Student: Which surface of the target does this minibinder cover?

Tutor: A patch made mostly of loops, with a short stretch of strand, on UPF0235 protein HCH_06357 from Hahella. Every structure and outcome here is predicted; nothing is measured.

Student: The target sequence is: MSDPAASRCVSLQDEQTLILQCHLQPGAKKDEIVGTHGDALKIKISAPPIDGRANQQLVRFLAKLCRVKQQDVQILAGESSRQKRIRVQNLTDIPKLLKPYI

The starting binder is: SVAERLRKAFAPFAEDFRKEAMQSSPDETLSEVLQRFYKKYRPQLRAAAKKQGVPINTQENLEAFVMVSYAFFKDIFEEVVKEKKAAAQ

In silico complex, binder last:
């Protein structure tokens, strides 16, 4: 079986733009990347499972990880879903924690 | 190697980046300076990479571009920071 899509839960759209397919687990003790779930990067978030709060914390987590401003992190799809497609702009380096998933 | 070709592609931009880094404020990070530099020189950097046989049209080439360019310009930034520190004495 060939599954290049499964290996692309994180991909570069261009030299400064990352696209992430994420499976969100809210209500965790800390923010962390914990592996994959199907085609998605599994991320624990330390905010309750109310979309507004979990989403805000996810944006903060990814912005810090990628060394970009929060406004550079956009939820493109899945605003009210645990399955999210996310764009990160103004990237200057690939975060070490994301390298295994590219 | 792809890394060697990319360093060759970026070498002509070293002085331009050095000027950006020299003009940066003391509290600006490498990422902030590099974001500004990339905004200014993105098409030229892409063209240089393509000319060296690394068109940024595959995930492998994109990843190499990001990793090699970050390392290349980080080294220059660190040299500039040392020079600014020495000049302030």
């Amino acid at each position: 079986m060939s599954d290049p899509a499964a290996s692309r839960c994180v991909s570069l759209q261009d030299e400064q733009t990352l696209i992430l397919q994420c499976h969100l687990q809210p209500g965790a003790k800390k923010d962390e990347i914990v592996g994959t779930h199907g085609d998605a990067l599994k991320i624990k978030i330390s905010a309750p499972p109310i979309d507004g709060r979990a989403n805000q914390q996810l944006v903060r987590f990814l912005a810090k990880l990628c060394r970009v401003k929060q406004q550079d992190v956009q939820i493109l799809a899945g605003e009210s879903s645990r399955q999210k497609r996310i764009r990160v702009q103004n990237l200057t380096d690939i975060p070490k924690l994301l390298k295994p998933y590219i | 190697s792809v890394a060697e070709r990319l360093r060759k592609a970026f070498a002509p931009f070293a002085e331009d980046f050095r000027k950006e880094a020299m003009q940066s404020s003391p509290d600006e990070t490498l990422s902030e300076v590099l974001q500004r530099f990339y905004k200014k020189y993105r098409p030229q950097l892409r063209a240089a990479a393509k000319k060296q046989g690394v068109p940024i049209n595959t995930q492998e080439n994109l990843e190499a571009f990001v990793m090699v360019s970050y390392a290349f310009f980080k080294d220059i930034f660190e040299e500039v920071v040392k020079e600014k520190k020495a000049a302030a004495q």

The first trial is R46K. Binder R46, in helix 2, forms a salt bridge with target E15. Does the change weaken predicted binding?

Tutor: Yes, it does. Lysine keeps that bridge, but binder R42 loses its bridge to target D14, and binder S31 its hydrogen bond to target T92. Arginine's reach may matter alongside its charge.

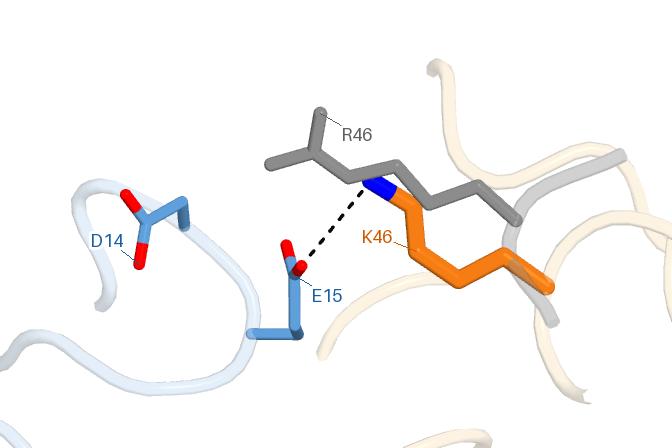
R46K near target D14 and E15, with the old side chain gray, the new one orange and target residues blue. Here and below, any dashes link polar atoms that lie close in one sampled model; the description keeps to bonds found in a majority of the models.

Student: Binder Y70, in helix 3, hydrogen-bonds to target R67 and rests against T92 and D93. Is predicted binding gained or reduced with Y70R?

Tutor: Reduced. Arginine hydrogen-bonds to T92 and pairs with D93, but repulsion from nearby R67 probably outweighs those gains.

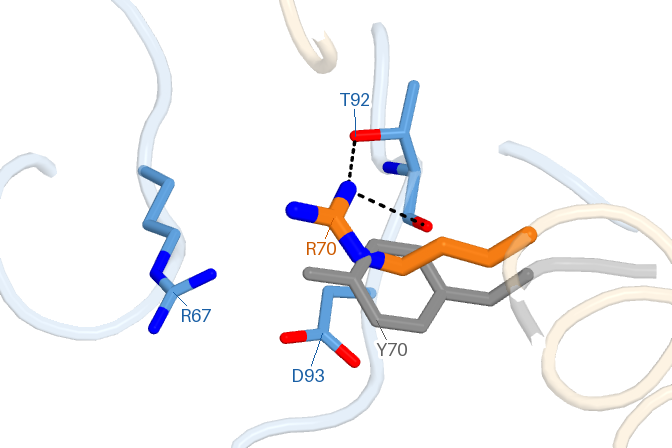
Y70R with target R67, T92 and D93.

Student: Binder L34, in helix 2, lies against target T92. Should L34Q be considered a downgrade from the running best?

Tutor: Yes, a predicted downgrade. Glutamine only grazes target Q16 and T92, and binder S31 and Y70 lose their hydrogen bonds to the target. A nonpolar side chain seems to seat T92 better.

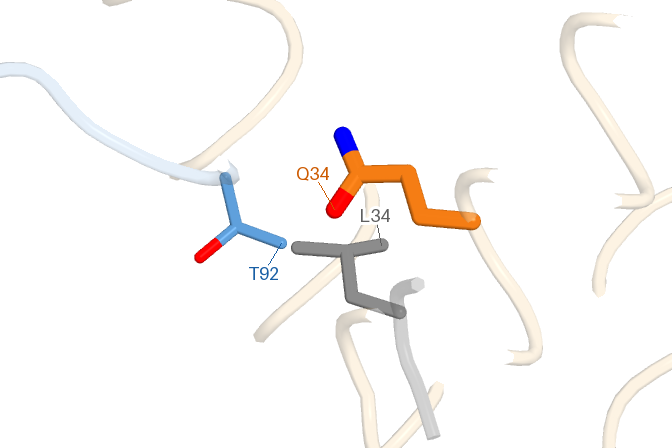
L34Q beside target T92.

Student: Binder R42, in helix 2, forms salt bridges with target D14 and E15. Which way does predicted affinity move with R42Y?

Tutor: Sharply downward. Tyrosine touches target E15 and Q16 but offers the acidic pair no positive charge, which is the likely cost.

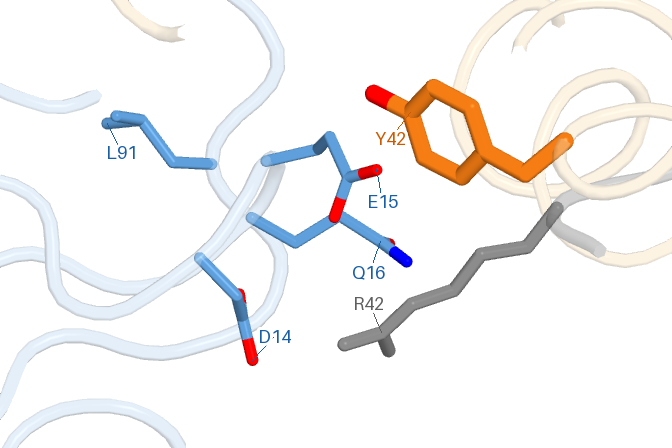
R42Y with target D14, E15, Q16 and L91.

Student: Y70F removes the hydroxyl from the binder tyrosine that bonds to target R67. Does that make a weaker binder?

Tutor: Yes, much weaker in the prediction. The ring contacts target Q16, L91, T92 and D93, but the R67 bond disappears, as do the hydrogen bonds from binder S31 and Q35. The hydroxyl may position this whole edge.

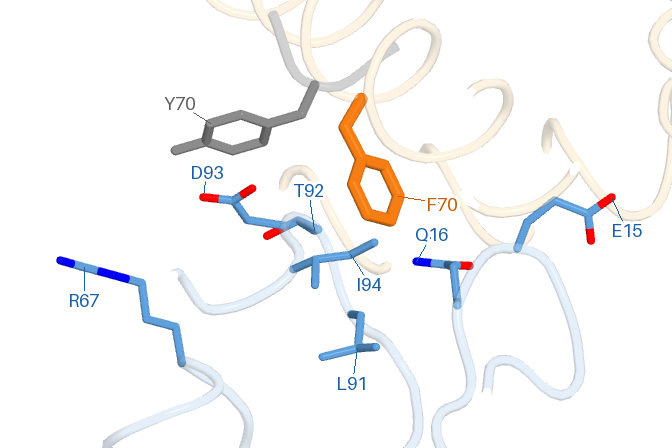
Y70F among target Q16, R67, L91, T92 and D93.

Student: Binder Q35, in helix 2, hydrogen-bonds to the backbone of target N90 and touches T92. Is modelled binding gained or reduced with Q35L?

Tutor: Reduced. Leucine still meets both residues, but its side chain cannot hydrogen-bond, which probably explains the loss.

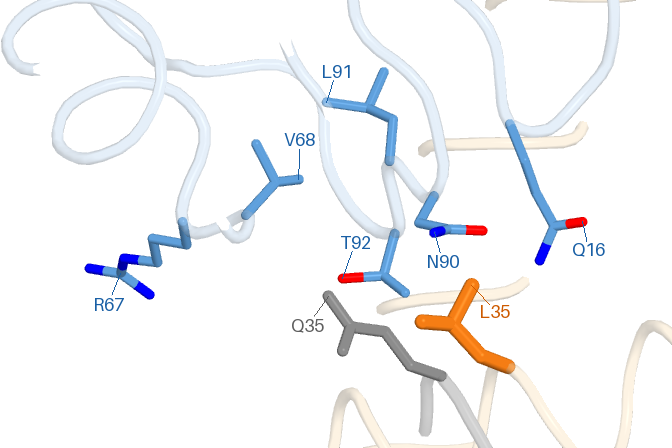
Q35L near target N90 and T92.

Student: R46L replaces a binder arginine paired with target E15. Is that a downgrade?

Tutor: Yes, a large predicted one. Leucine makes no lasting contact with the target, and the binder shifts position. The salt bridge likely helps align helix 2.

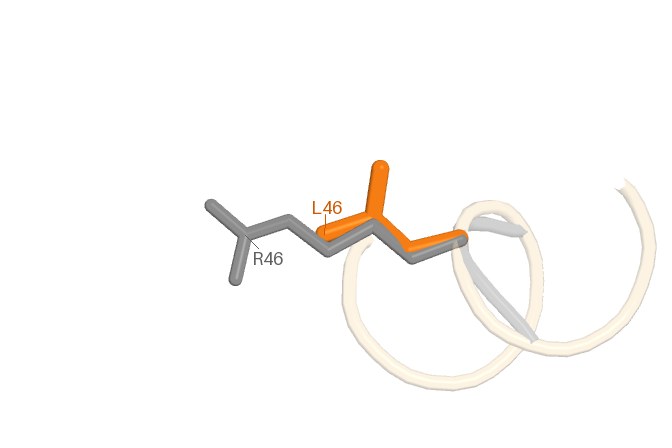
R46L, with the old binder laid onto the new pose and no target residue close enough to draw.

Student: Binder L62, in helix 3, nestles against target L12, D14 and E15. Where does computed affinity go with L62F?

Tutor: Steeply downward. The binder cannot be placed reliably, so its new contacts are unknown. The ring may be too bulky for this spot.

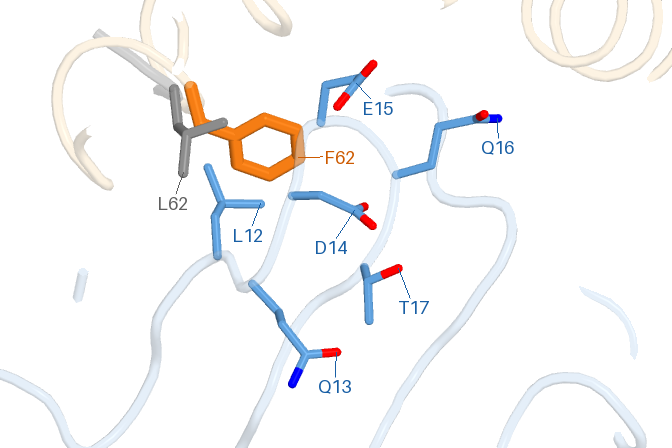
L62F laid onto the earlier design's pose, beside target L12 through T17.

Student: L62Y puts tyrosine in place of that same leucine against target L12, D14 and E15. Is the binder expected to be weaker?

Tutor: Yes, far weaker, again with no trustworthy placement. Both aromatic results suggest a space that suits leucine's size and shape.

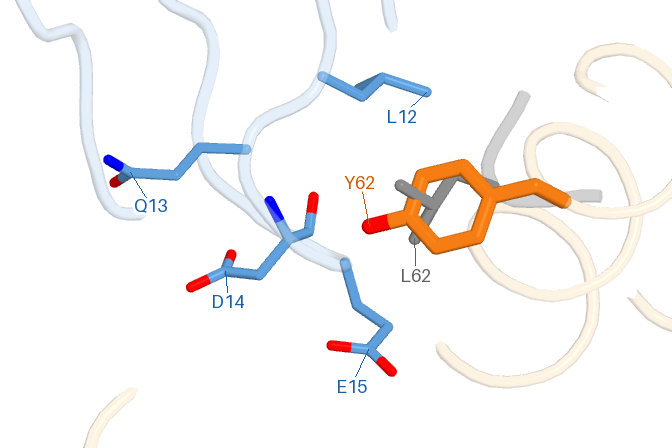
L62Y with target L12, Q13, D14 and E15.

Student: Binder E63, in helix 3, contacts target L12, I94 and I102. Is predicted binding gained or reduced with E63I?

Tutor: Gained. Isoleucine meets the same nonpolar residues, probably sparing the cost of drawing a charge out of water. E63I joins the running best and is carried forward.

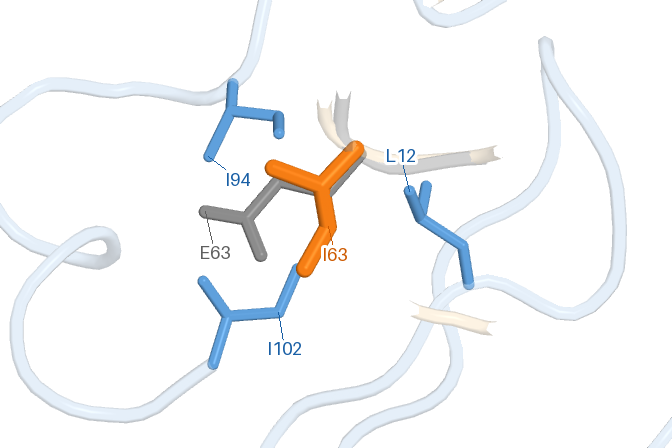
E63I against target L12, I94 and I102.

Student: On that background, R46E reverses the binder's charge at its salt bridge with target E15. Should we count it as a downgrade?

Tutor: Yes, a severe one by prediction. Glutamate sits against E15, and binder R42 loses its bridges to target D14 and E15. Repulsion is the likely cause.

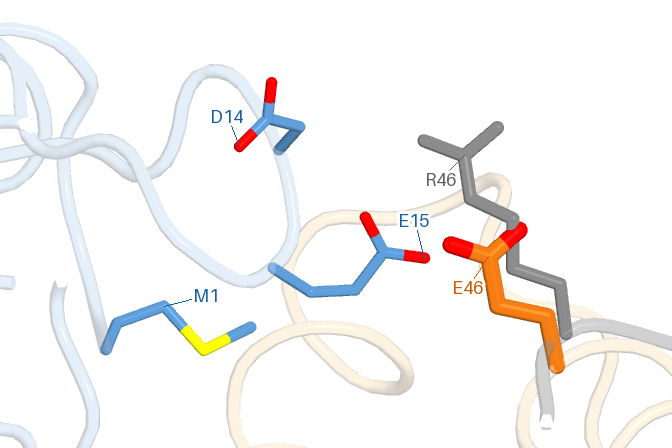
R46E with target M1, D14 and E15.

Student: Binder Q59, in helix 3, touches target R8 and L12 and hydrogen-bonds to the L12 backbone. Which way does modelled affinity move with Q59Y?

Tutor: Far downward. The backbone bond survives, and tyrosine adds contacts with target P4, S11 and I102. However, binder Y38, R42 and R46 each lose an interaction, so accommodating the ring may disturb helix 2.

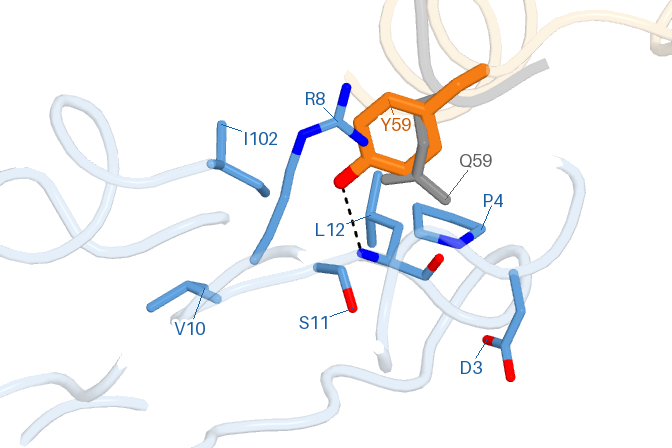
Q59Y among target P4, R8, S11, L12 and I102.

Student: L34E replaces the binder leucine resting on target T92. Does it weaken predicted binding?

Tutor: Yes, greatly. Glutamate still touches T92, though binder Y38 no longer does. Together with L34Q, this suggests that polarity is costly here, and a negative charge more so.

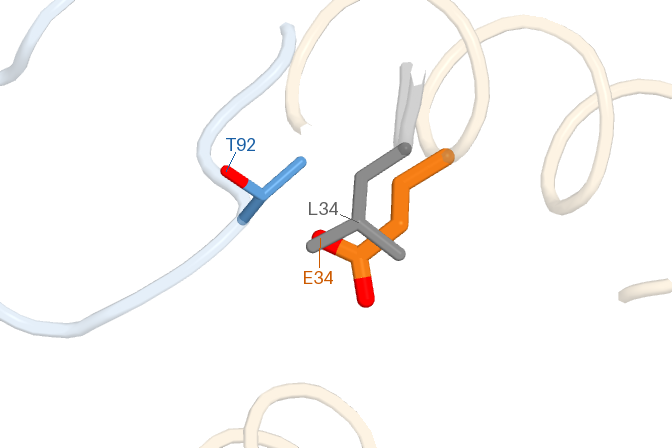
L34E beside target T92.

Student: Q59V replaces the binder glutamine bonded to the backbone of target L12. Is computed binding gained or reduced?

Tutor: Greatly reduced. Valine loses that bond and merely brushes target I102, and the binder settles differently. The position seems to need enough reach for the bond without tyrosine's bulk.

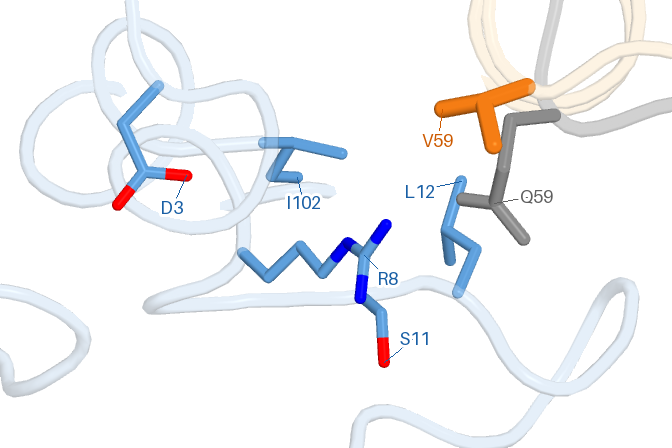
Q59V near target R8, L12 and I102.

Student: Binder I56, in a loop, hardly reaches target E15. Is I56L a downgrade from the running best?

Tutor: No, a predicted upgrade. Leucine rests against E15, perhaps because it branches farther from the backbone, and binder Q35 gains a hydrogen bond to the backbone of target R67. I56L is carried forward with E63I.

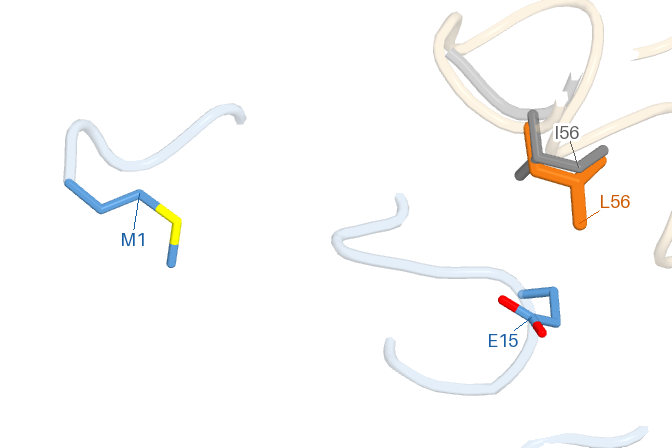
I56L with target M1 and E15.

Student: Binder F65, in helix 3, also lies against target E15. Which direction does predicted affinity take with F65Y?

Tutor: Sharply downward. Tyrosine hydrogen-bonds to E15, but the binder shifts, and its Q35 loses the backbone bonds to target R67 and N90. Other bonds form, but apparently do not repay the rearrangement.

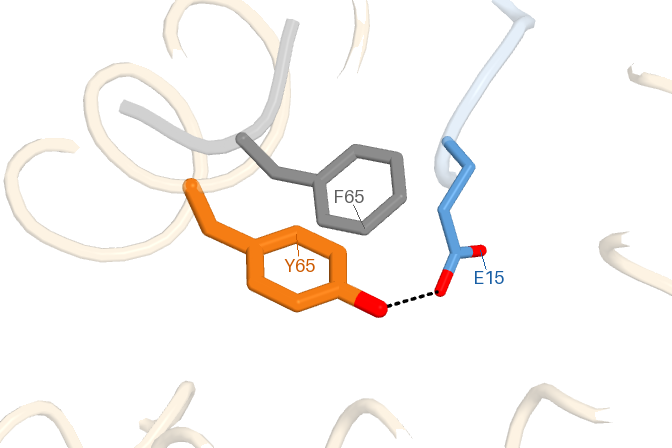
F65Y beside target E15.

Student: Does F65R, replacing that same ring against target E15, make a weaker binder?

Tutor: No, predicted binding is about unchanged. Arginine lies against E15 without forming a salt bridge, so simple contact may suffice. The running best keeps F65.

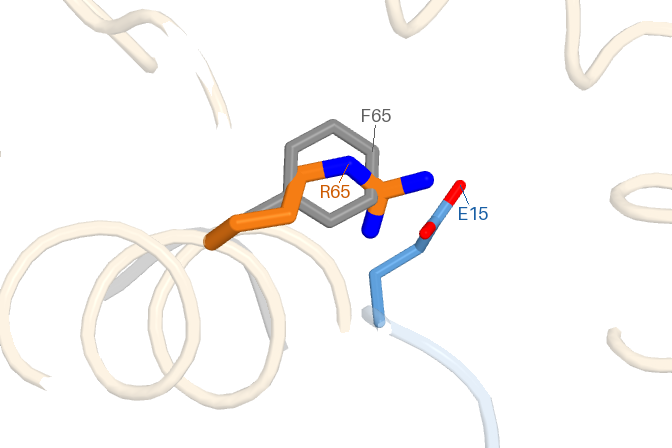
F65R beside target E15.

Student: Binder Y38, in helix 2, leans on target Q16 and T92. Is modelled binding gained or reduced with Y38N?

Tutor: Neither; it stays about the same. Asparagine only skims those residues, and binder S31 loses its bond to T92. The contacts don't explain why this costs so little. Y38 stays.

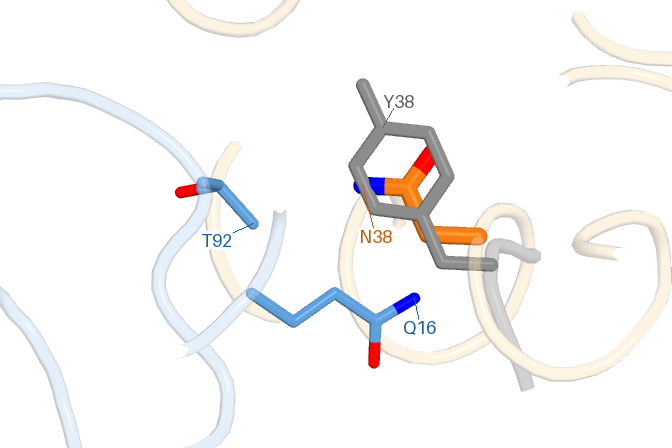
Y38N with target Q16 and T92.

Student: Which design ranks best overall?

Tutor: The one carrying E63I and I56L, which is predicted to bind far better than the start and has a confidently modelled interface. Its sequence is: SVAERLRKAFAPFAEDFRKEAMQSSPDETLSEVLQRFYKKYRPQLRAAAKKQGVPLNTQENLIAFVMVSYAFFKDIFEEVVKEKKAAAQ

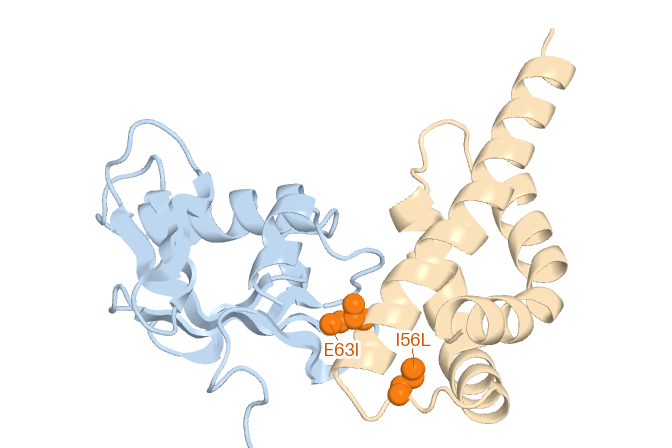
The whole final complex, with the target pale blue, the binder pale orange and the side chains from I56L and E63I as orange spheres.

Student: What does this target want from a binder?

Tutor: The predictions favor arginines at binder positions 42 and 46, facing the acidic stretch of target D14 and E15, with leucines at 56 and 62 fitted alongside. They favor isoleucine at 63 against target L12, I94 and I102, and leucine at 34 against target T92. Glutamines at 35 and 59 supply hydrogen bonds to the target backbone, and tyrosine at 70 bonds to target R67. Position 38 tolerates asparagine, and 65 accepts phenylalanine or arginine.

They disfavor replacing either arginine, even with lysine at 46, as well as polar side chains at 34, an acid at 63, aromatic rings at 59 or 62, and tyrosine at 65. They also disfavor giving up the hydrogen bonds at 35, 59 and 70. Extra contacts appear to help only when the rest of the interface stays seated.